Client: The site I want to cover on a bacterial DUF5678 domain-containing protein mixes greasy side chains with charged ones. How can a nanobody bury the former while satisfying the latter?

Target: MDKDDLWIVEHFSELVTKHAGKYVAVVNETLVAVGNSGKEVEAKARELEPNKMPSVLRVPREQDMACLL

Starting nanobody: QVQLVESGGGVVQAGGSLRLSCAASGSDFSIQLMAWYRQAPGNVRRLVAAILPRNGRTNYEDSVRGRFTISRDNAENTVSLQMNSLKPEDTAIYYCNVLRPVRGEIRPGDSWGQGTQVTVSS

Here is the predicted structure of the unmutated complex.
């Protein structure tokens, strides 16, 4: 698991609390974008680090946690 | 690389209790999103319970809520599932796994352990 994916897992509780239902992008172990679509946040992250693939997640709402598959 | 080993299964009468354990090596479990799954005969593997990193917030499938308790021991790098008031429909192979981002969604890891069999007789 790469370091940005690990960052997402490590901070998952905070993401669900603060950004439920939003998309987030993480690059260089830093949350760099929050938005309403995966494309939006990926584009913002690539502006900051054009040669690095960001980790993108649709943050589930707390009530959706039981549907994790 | 994370290696996961499930244990604690067995045969028990309905109404009984069992405690499952998941031991890990090669990675720090304290920062992982951990889950228990089960697979009944002829069915797909389904999420039973999850425990979030850090604050230990938990989530349960509706059919086990109030009967099962997931917990984490960060010092021993283990995750447990306490199963009380067991019913025949709880009969399944139980697996633990880590959850991680995959193409924008939280999913279990690709590798599964052998699992631990739980059989509840009436």
């Amino acid at each position: 698991m790469d370091k940005d994916d690990l960052w997402i897992v490590e901070h998952f509780s905070e993401l669900v609390t603060k950004h439920a239902g939003k998309y987030v992008a993480v690059v260089n172990e830093t949350l760099v974008a929050v938005g309403n679509s995966g494309k939006e946040v990926e584009a913002k992250a690539r502006e900051l680090e054009p040669n690095k693939m960001p980790s993108v997640l649709r943050v589930p709402r707390e009530q959706d946690m039981a549907c994790l598959l | 690389q994370v290696q996961l080993v499930e244990s604690g299964g067995g045969v028990v009468q309905a109404g009984g209790s069992l405690r499952l354990s998941c031991a890990a090596s090669g990675s720090d479990f304290s920062i992982q999103l951990m889950a228990w799954y089960r697979q009944a005969p002829g069915n797909v593997r389904r999420l039973v319970a999850a425990i979030l990193p850090r604050n230990g917030r938990t989530n349960y499938e509706d059919s086990v809520r109030g009967r099962f308790t997931i917990s984490r021991d960060n010092a021993e790098n283990t995750v447990s599932l306490q199963m009380n008031s067991l019913k025949p429909e709880d009969t399944a192979i139980y697996y633990c796994n880590v959850l991680r981002p995959v193409r924008g969604e939280i999913r279990p890891g690709d590798s599964w352990g052998q699992g631990t069999q739980v059989t509840v007789s009436s």

Consultant: Every structure and binding change here is a computer prediction, not a measurement. Numbering runs sequentially along each chain, with no antibody scheme. Initially, the binder's CDR1 and CDR2 loops meet the target around helical E10, F12 and S13, while CDR3 also reaches the strand at L57 and R58.

Client: Is P53Y/P101R/R107E bad news for binding?

Consultant: Yes, predicted binding falls, and no reliable pose emerges. Binder P53 had a backbone hydrogen bond to target S13, and P101 lay against target D5, I8 and V9. Removing both prolines may loosen their loops.

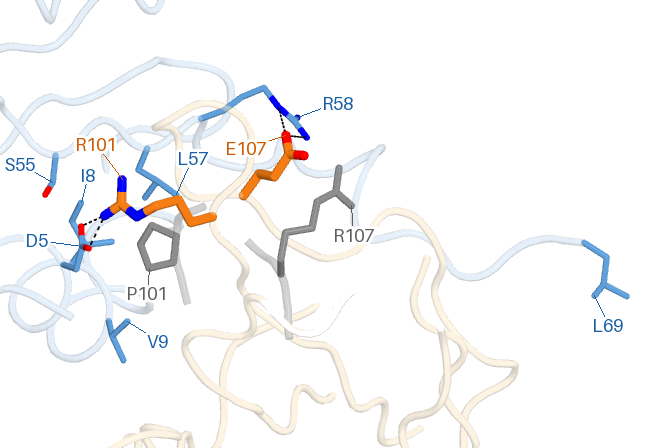
P101R and R107E near target D5, I8, V9 and L69, with old side chains gray, new ones orange and target residues blue. These views use one predicted model apiece and draw its polar contacts as dashes; the text follows the consensus of the predictions, so the two can differ.

Client: I only have budget for improvements. Does N59S/R100K/P101F qualify?

Consultant: It doesn't; predicted binding drops, with the docking uncertain. Binder N59 hydrogen-bonded to the target's A66 backbone and R100 rested on target M1. Shorter replacements might not reach, and phenylalanine may crowd the proline's spot.

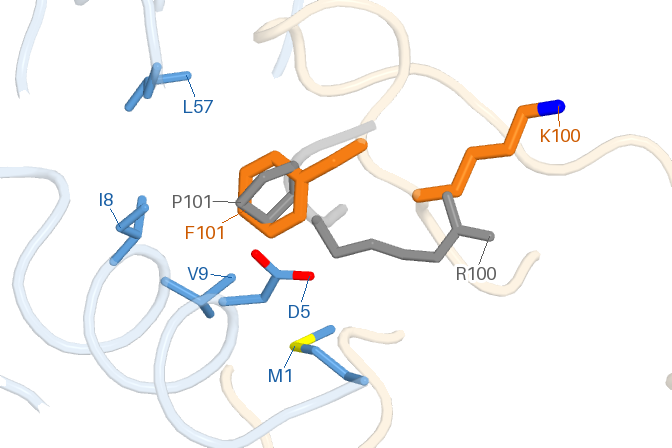
P101F and R100K near target M1, D5, I8 and V9.

Client: Is I31V/L33S/G104Y/R107Y worth pursuing?

Consultant: No, it is expected to bind worse and cannot be placed reliably. Serine gives up the greasy side chain that met target F12, and tyrosine may distort the backbone hydrogen bond between binder G104 and target R58.

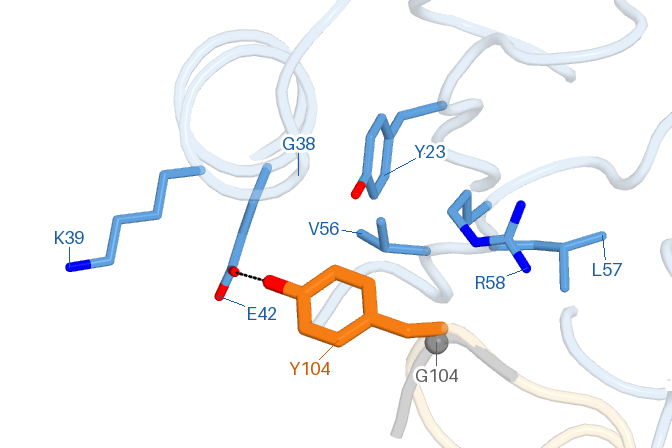
G104Y near target V56, L57 and R58.

Client: After D28S/I31R/R57N/G109A, does the binder hold on more or less avidly?

Consultant: More avidly, the model suggests, so this becomes the working design. Binder I31 merely leaned on target E10; arginine adds a salt bridge there and reaches target L6. Removing D28's charge may also suit this acidic helix. Those gains plausibly outweigh losses such as binder R57's bridge to target E62, though no replacement is isolated.

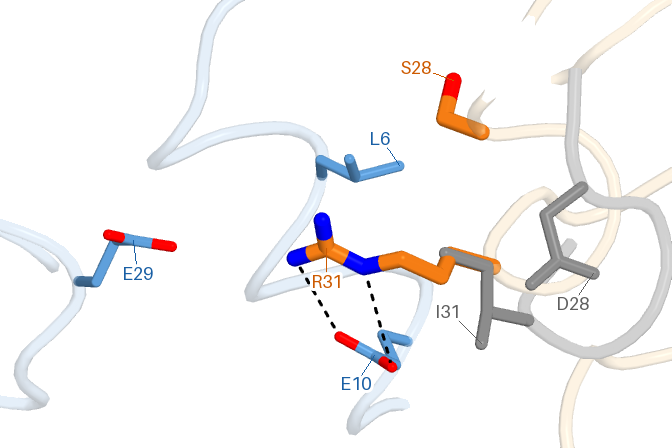
I31R and D28S near target L6, E10 and E29.

Client: Does P53R/P101Y/I106T tighten or loosen the modelled complex?

Consultant: It loosens it greatly, leaving no dependable pose. Binder I106 nestled among target F12, L57 and L68, an oily cluster that probably suits threonine poorly. Both prolines facing the target helix go too.

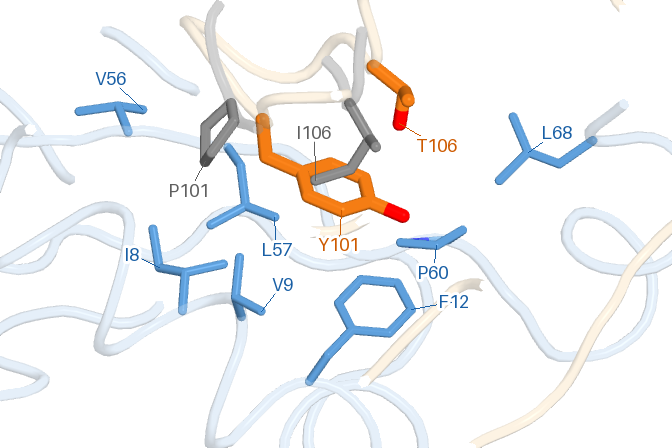
P101Y and I106T near target I8, F12, L57 and L68.

Client: Is Q32E/L33K/R54W/N59S bad news?

Consultant: Yes, very bad for predicted binding, and the arrangement is unresolved. Tryptophan cannot keep binder R54's salt bridge to target E14, and lysine puts charge where L33 met nonpolar target V9.

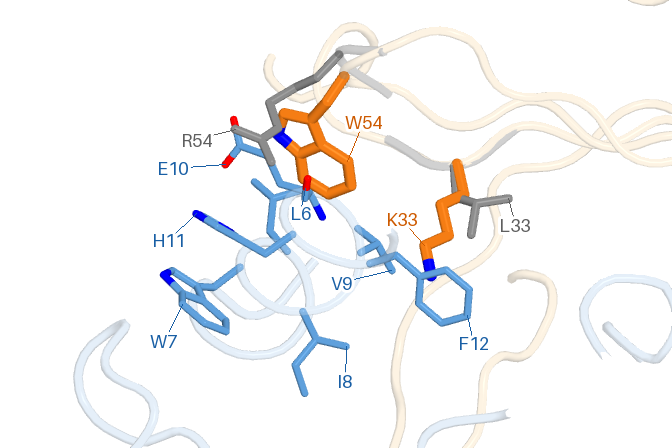
R54W and L33K, overlaid on the earlier pose, near target V9, E10 and F12.

Client: Does Q32L/L52S/R54Y/E105P earn a place in my budget?

Consultant: It doesn't; computed binding plunges, with no trustworthy docking. The replacements remove the charges that paired binder R54 with target E14 and binder E105 with target R58. Proline could also bend CDR3 away from the strand.

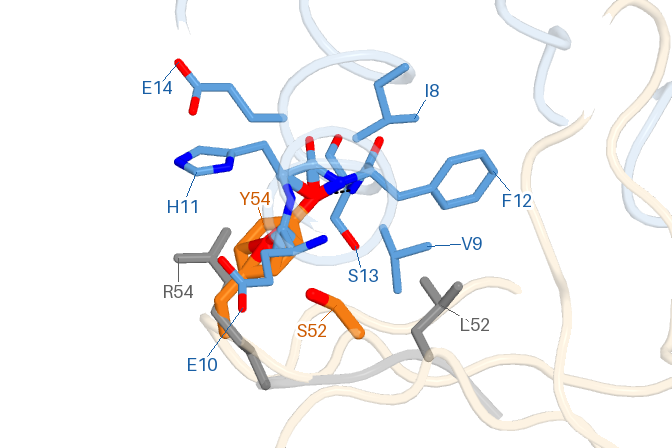
R54Y and L52S near target E10, F12 and E14.

Client: Is R31N/I106L worth pursuing?

Consultant: No, it is predicted to bind worse. Asparagine loses the bridge to target E10 and only grazes target L6, while binder R54's bridge also disappears. Leucine keeps target F12 but lets go of L57 and L68.

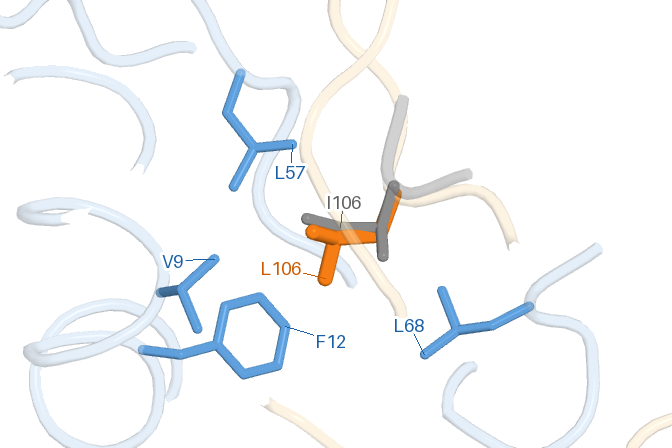
I106L near target F12, L57 and L68.

Client: And after I106L/R107K, more or less avidly?

Consultant: More avidly, by prediction, making this the working design. Leucine meets target F12 and L57, and binder V98 gains target M1, but neither residue at 107 makes steady contact, so the gain is hard to explain. It does hint that R31N hurt the previous mutant.

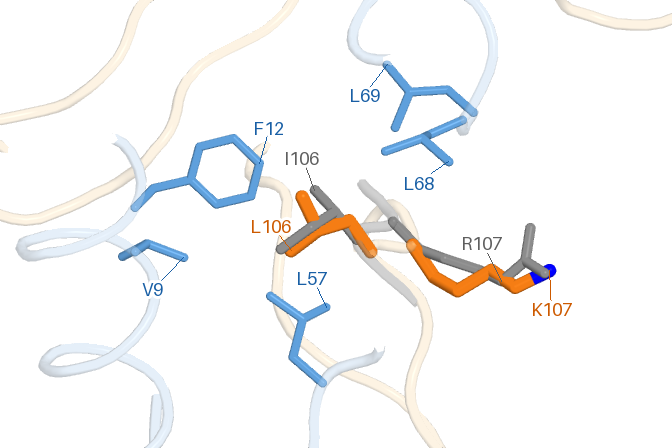
I106L and R107K near target F12, L57 and L69.

Client: Does S28A/L33N/L52V/N59S tighten or loosen the complex?

Consultant: It loosens it sharply in the model, which settles on no clear pose. Binder L33 and L52 covered target V9 and F12; a polar asparagine and a shorter valine may cover them poorly in this arrangement.

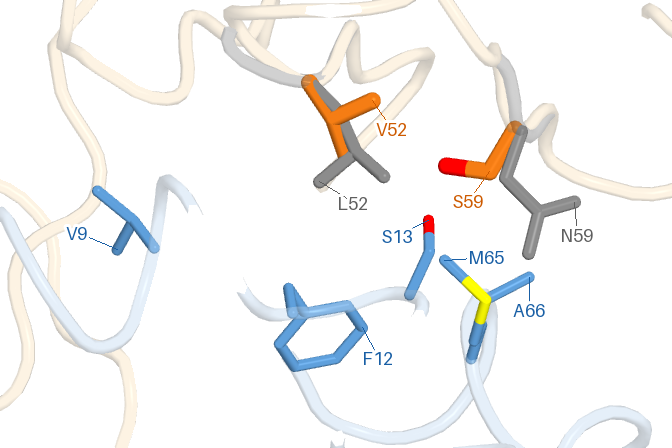
N59S and L52V, overlaid on the earlier pose, near target F12, M65 and A66.

Client: Is L52F/P101L bad news?

Consultant: Yes, predicted binding falls steeply. Phenylalanine reaches target V9 as well as F12, but leucine loses target I8. The binder shifts, and its N55 stops hydrogen-bonding to target S13. The added bulk may push the loops out of register.

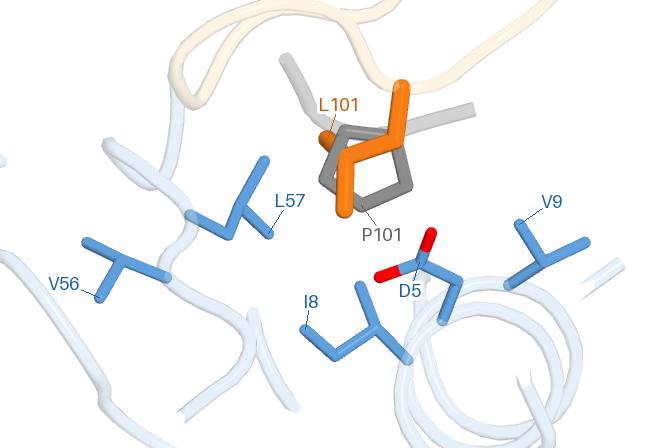
P101L near target D5, I8 and V9.

Client: Does V98T/L99R/E105R qualify for funding?

Consultant: It doesn't; expected binding is much lower. Binder R99 gains a hydrogen bond to the target's L69 backbone, but T98 only brushes target M1. Reversing the charge at 105 also breaks the bridge to target R58, a likely cost.

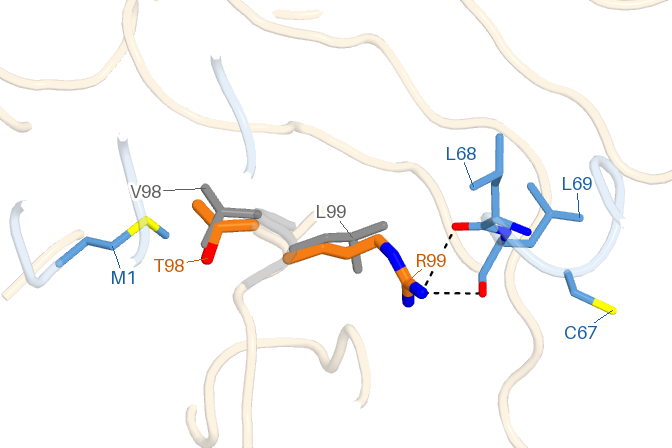
L99R and V98T near target M1 and L69.

Client: Is R31T/P101V worth pursuing?

Consultant: No, it is predicted to bind far worse, in no well-defined orientation. Threonine cannot reproduce binder R31's bridges to target E10 and E29, and valine lacks the rigid ring that sat against target D5 and I8.

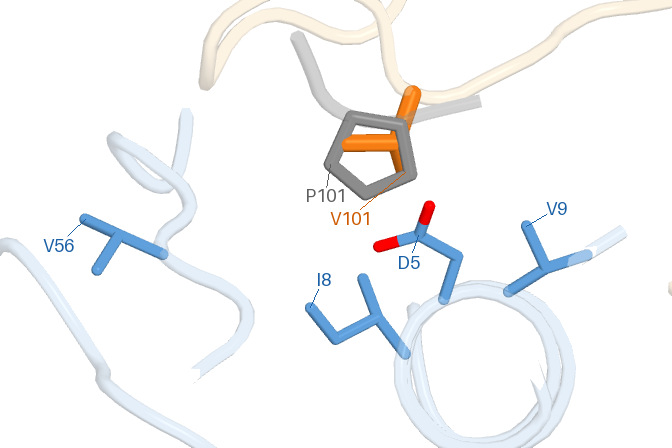
P101V near target D5, I8 and V9.

Client: After S28F/L52A/L106I, is binding more or less avid?

Consultant: More avid in the prediction, so this is the new working design. The binder repositions: A52 meets target E10, while L33 and I106 cover target F12. The framework engages the target's tail, with binder Y37 against C67 and R45 hydrogen-bonded to it backbone to backbone. Binder R31 loses its bridge to target E10, and F28 has no steady contact. Perhaps the small alanine permits the move, but it isn't tried alone.

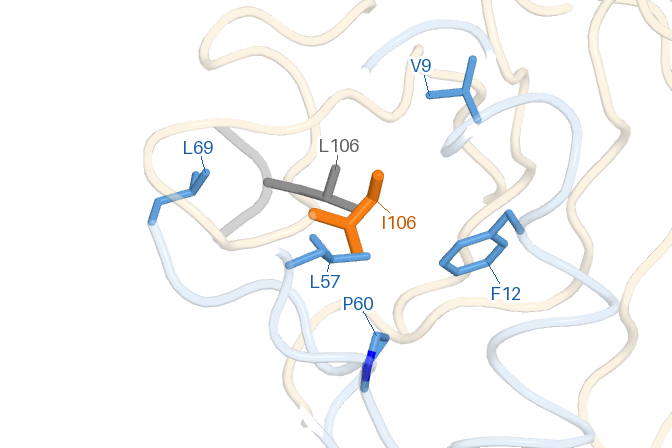
L106I near target F12, L57 and P60.

Client: Does L33M/A52L/L99V tighten or loosen things?

Consultant: It loosens the modelled complex considerably. Leucine returns to target F12 and binder R31 regains its bridge, but methionine loses target V9, and the pose moves, breaking the framework contacts with target C67. That fits the idea that this grip needs room at binder position 52.

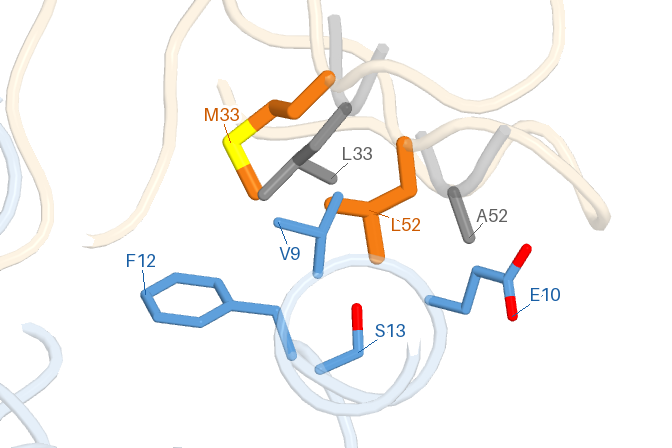
A52L and L33M near target V9, E10, F12 and S13.

Client: Is R31Y/L33F/L99F bad news?

Consultant: Yes, computed binding is much weaker, and no convincing pose appears. Binder R31 and L99 only skimmed the target, whereas L33 fitted against target V9 and F12. The aromatic rings may overfill that space.

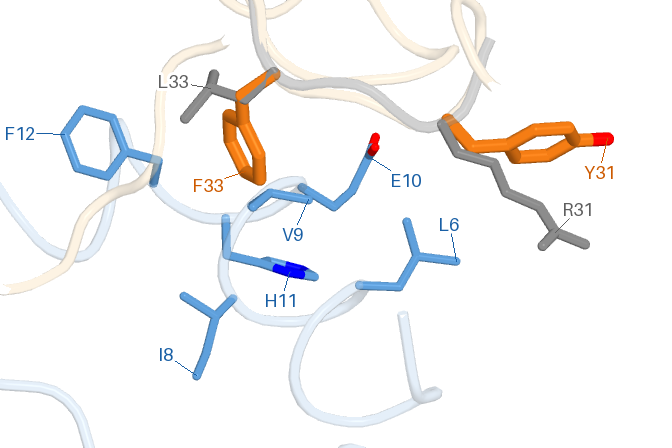
R31Y and L33F, overlaid on the earlier pose, near target V9, E10 and F12.

Client: Does N55D/T58S/R100S/E105W make my budget?

Consultant: It doesn't; predicted binding drops heavily. Binder N55 hydrogen-bonded to target E10, where aspartate now sets negative against negative. Tryptophan still touches target R58 but cannot form a salt bridge. Serine at 58 preserves the backbone bond to target S13.

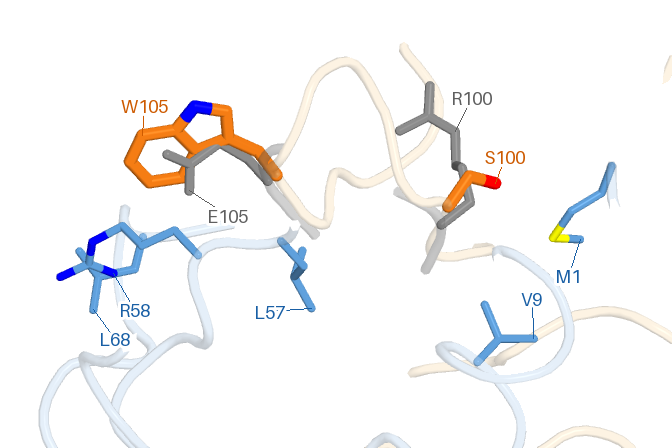
E105W and R100S near target M1, V9 and R58.

Client: Which design comes out best?

Consultant: The one produced by S28F/L52A/L106I, which has a confidently modelled interface and far better predicted binding than the start. Overall it carries D28F/I31R/L52A/R57N/R107K/G109A.

Final nanobody: QVQLVESGGGVVQAGGSLRLSCAASGSFFSRQLMAWYRQAPGNVRRLVAAIAPRNGNTNYEDSVRGRFTISRDNAENTVSLQMNSLKPEDTAIYYCNVLRPVRGEIKPADSWGQGTQVTVSS

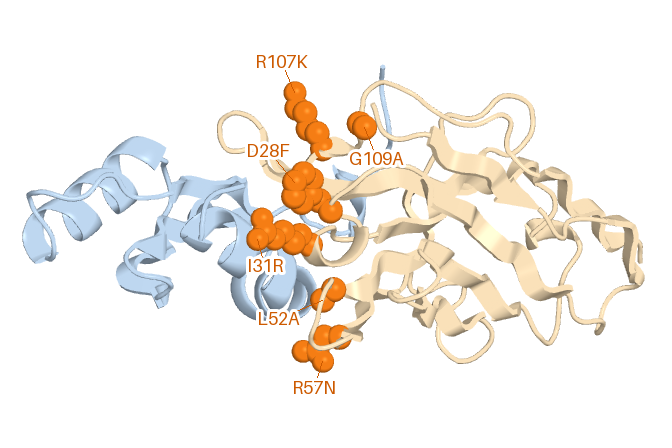
The final complex, with target pale blue, binder pale orange and side chains that differ from the start as orange spheres.

Client: So what does this target want?

Consultant: The predictions favor medium-sized aliphatic side chains at binder positions 33 and 106 over target F12, proline at 101 against the helix, and a small residue at 52. They favor neutral N55 hydrogen-bonding to target E10, and G104 and acidic E105 engaging target R58. Framework residues 37, 44 to 47 and 112 cradle the target's tail from M65 to L69, mostly through side-chain packing. Arginine at 31 pairs with target E10 only in some poses.

They disfavor polar or bulkier residues at binder position 33, replacing P101, losing the acid at 105 and adding one at 55. Since replacements always come in groups, each preference remains an inference.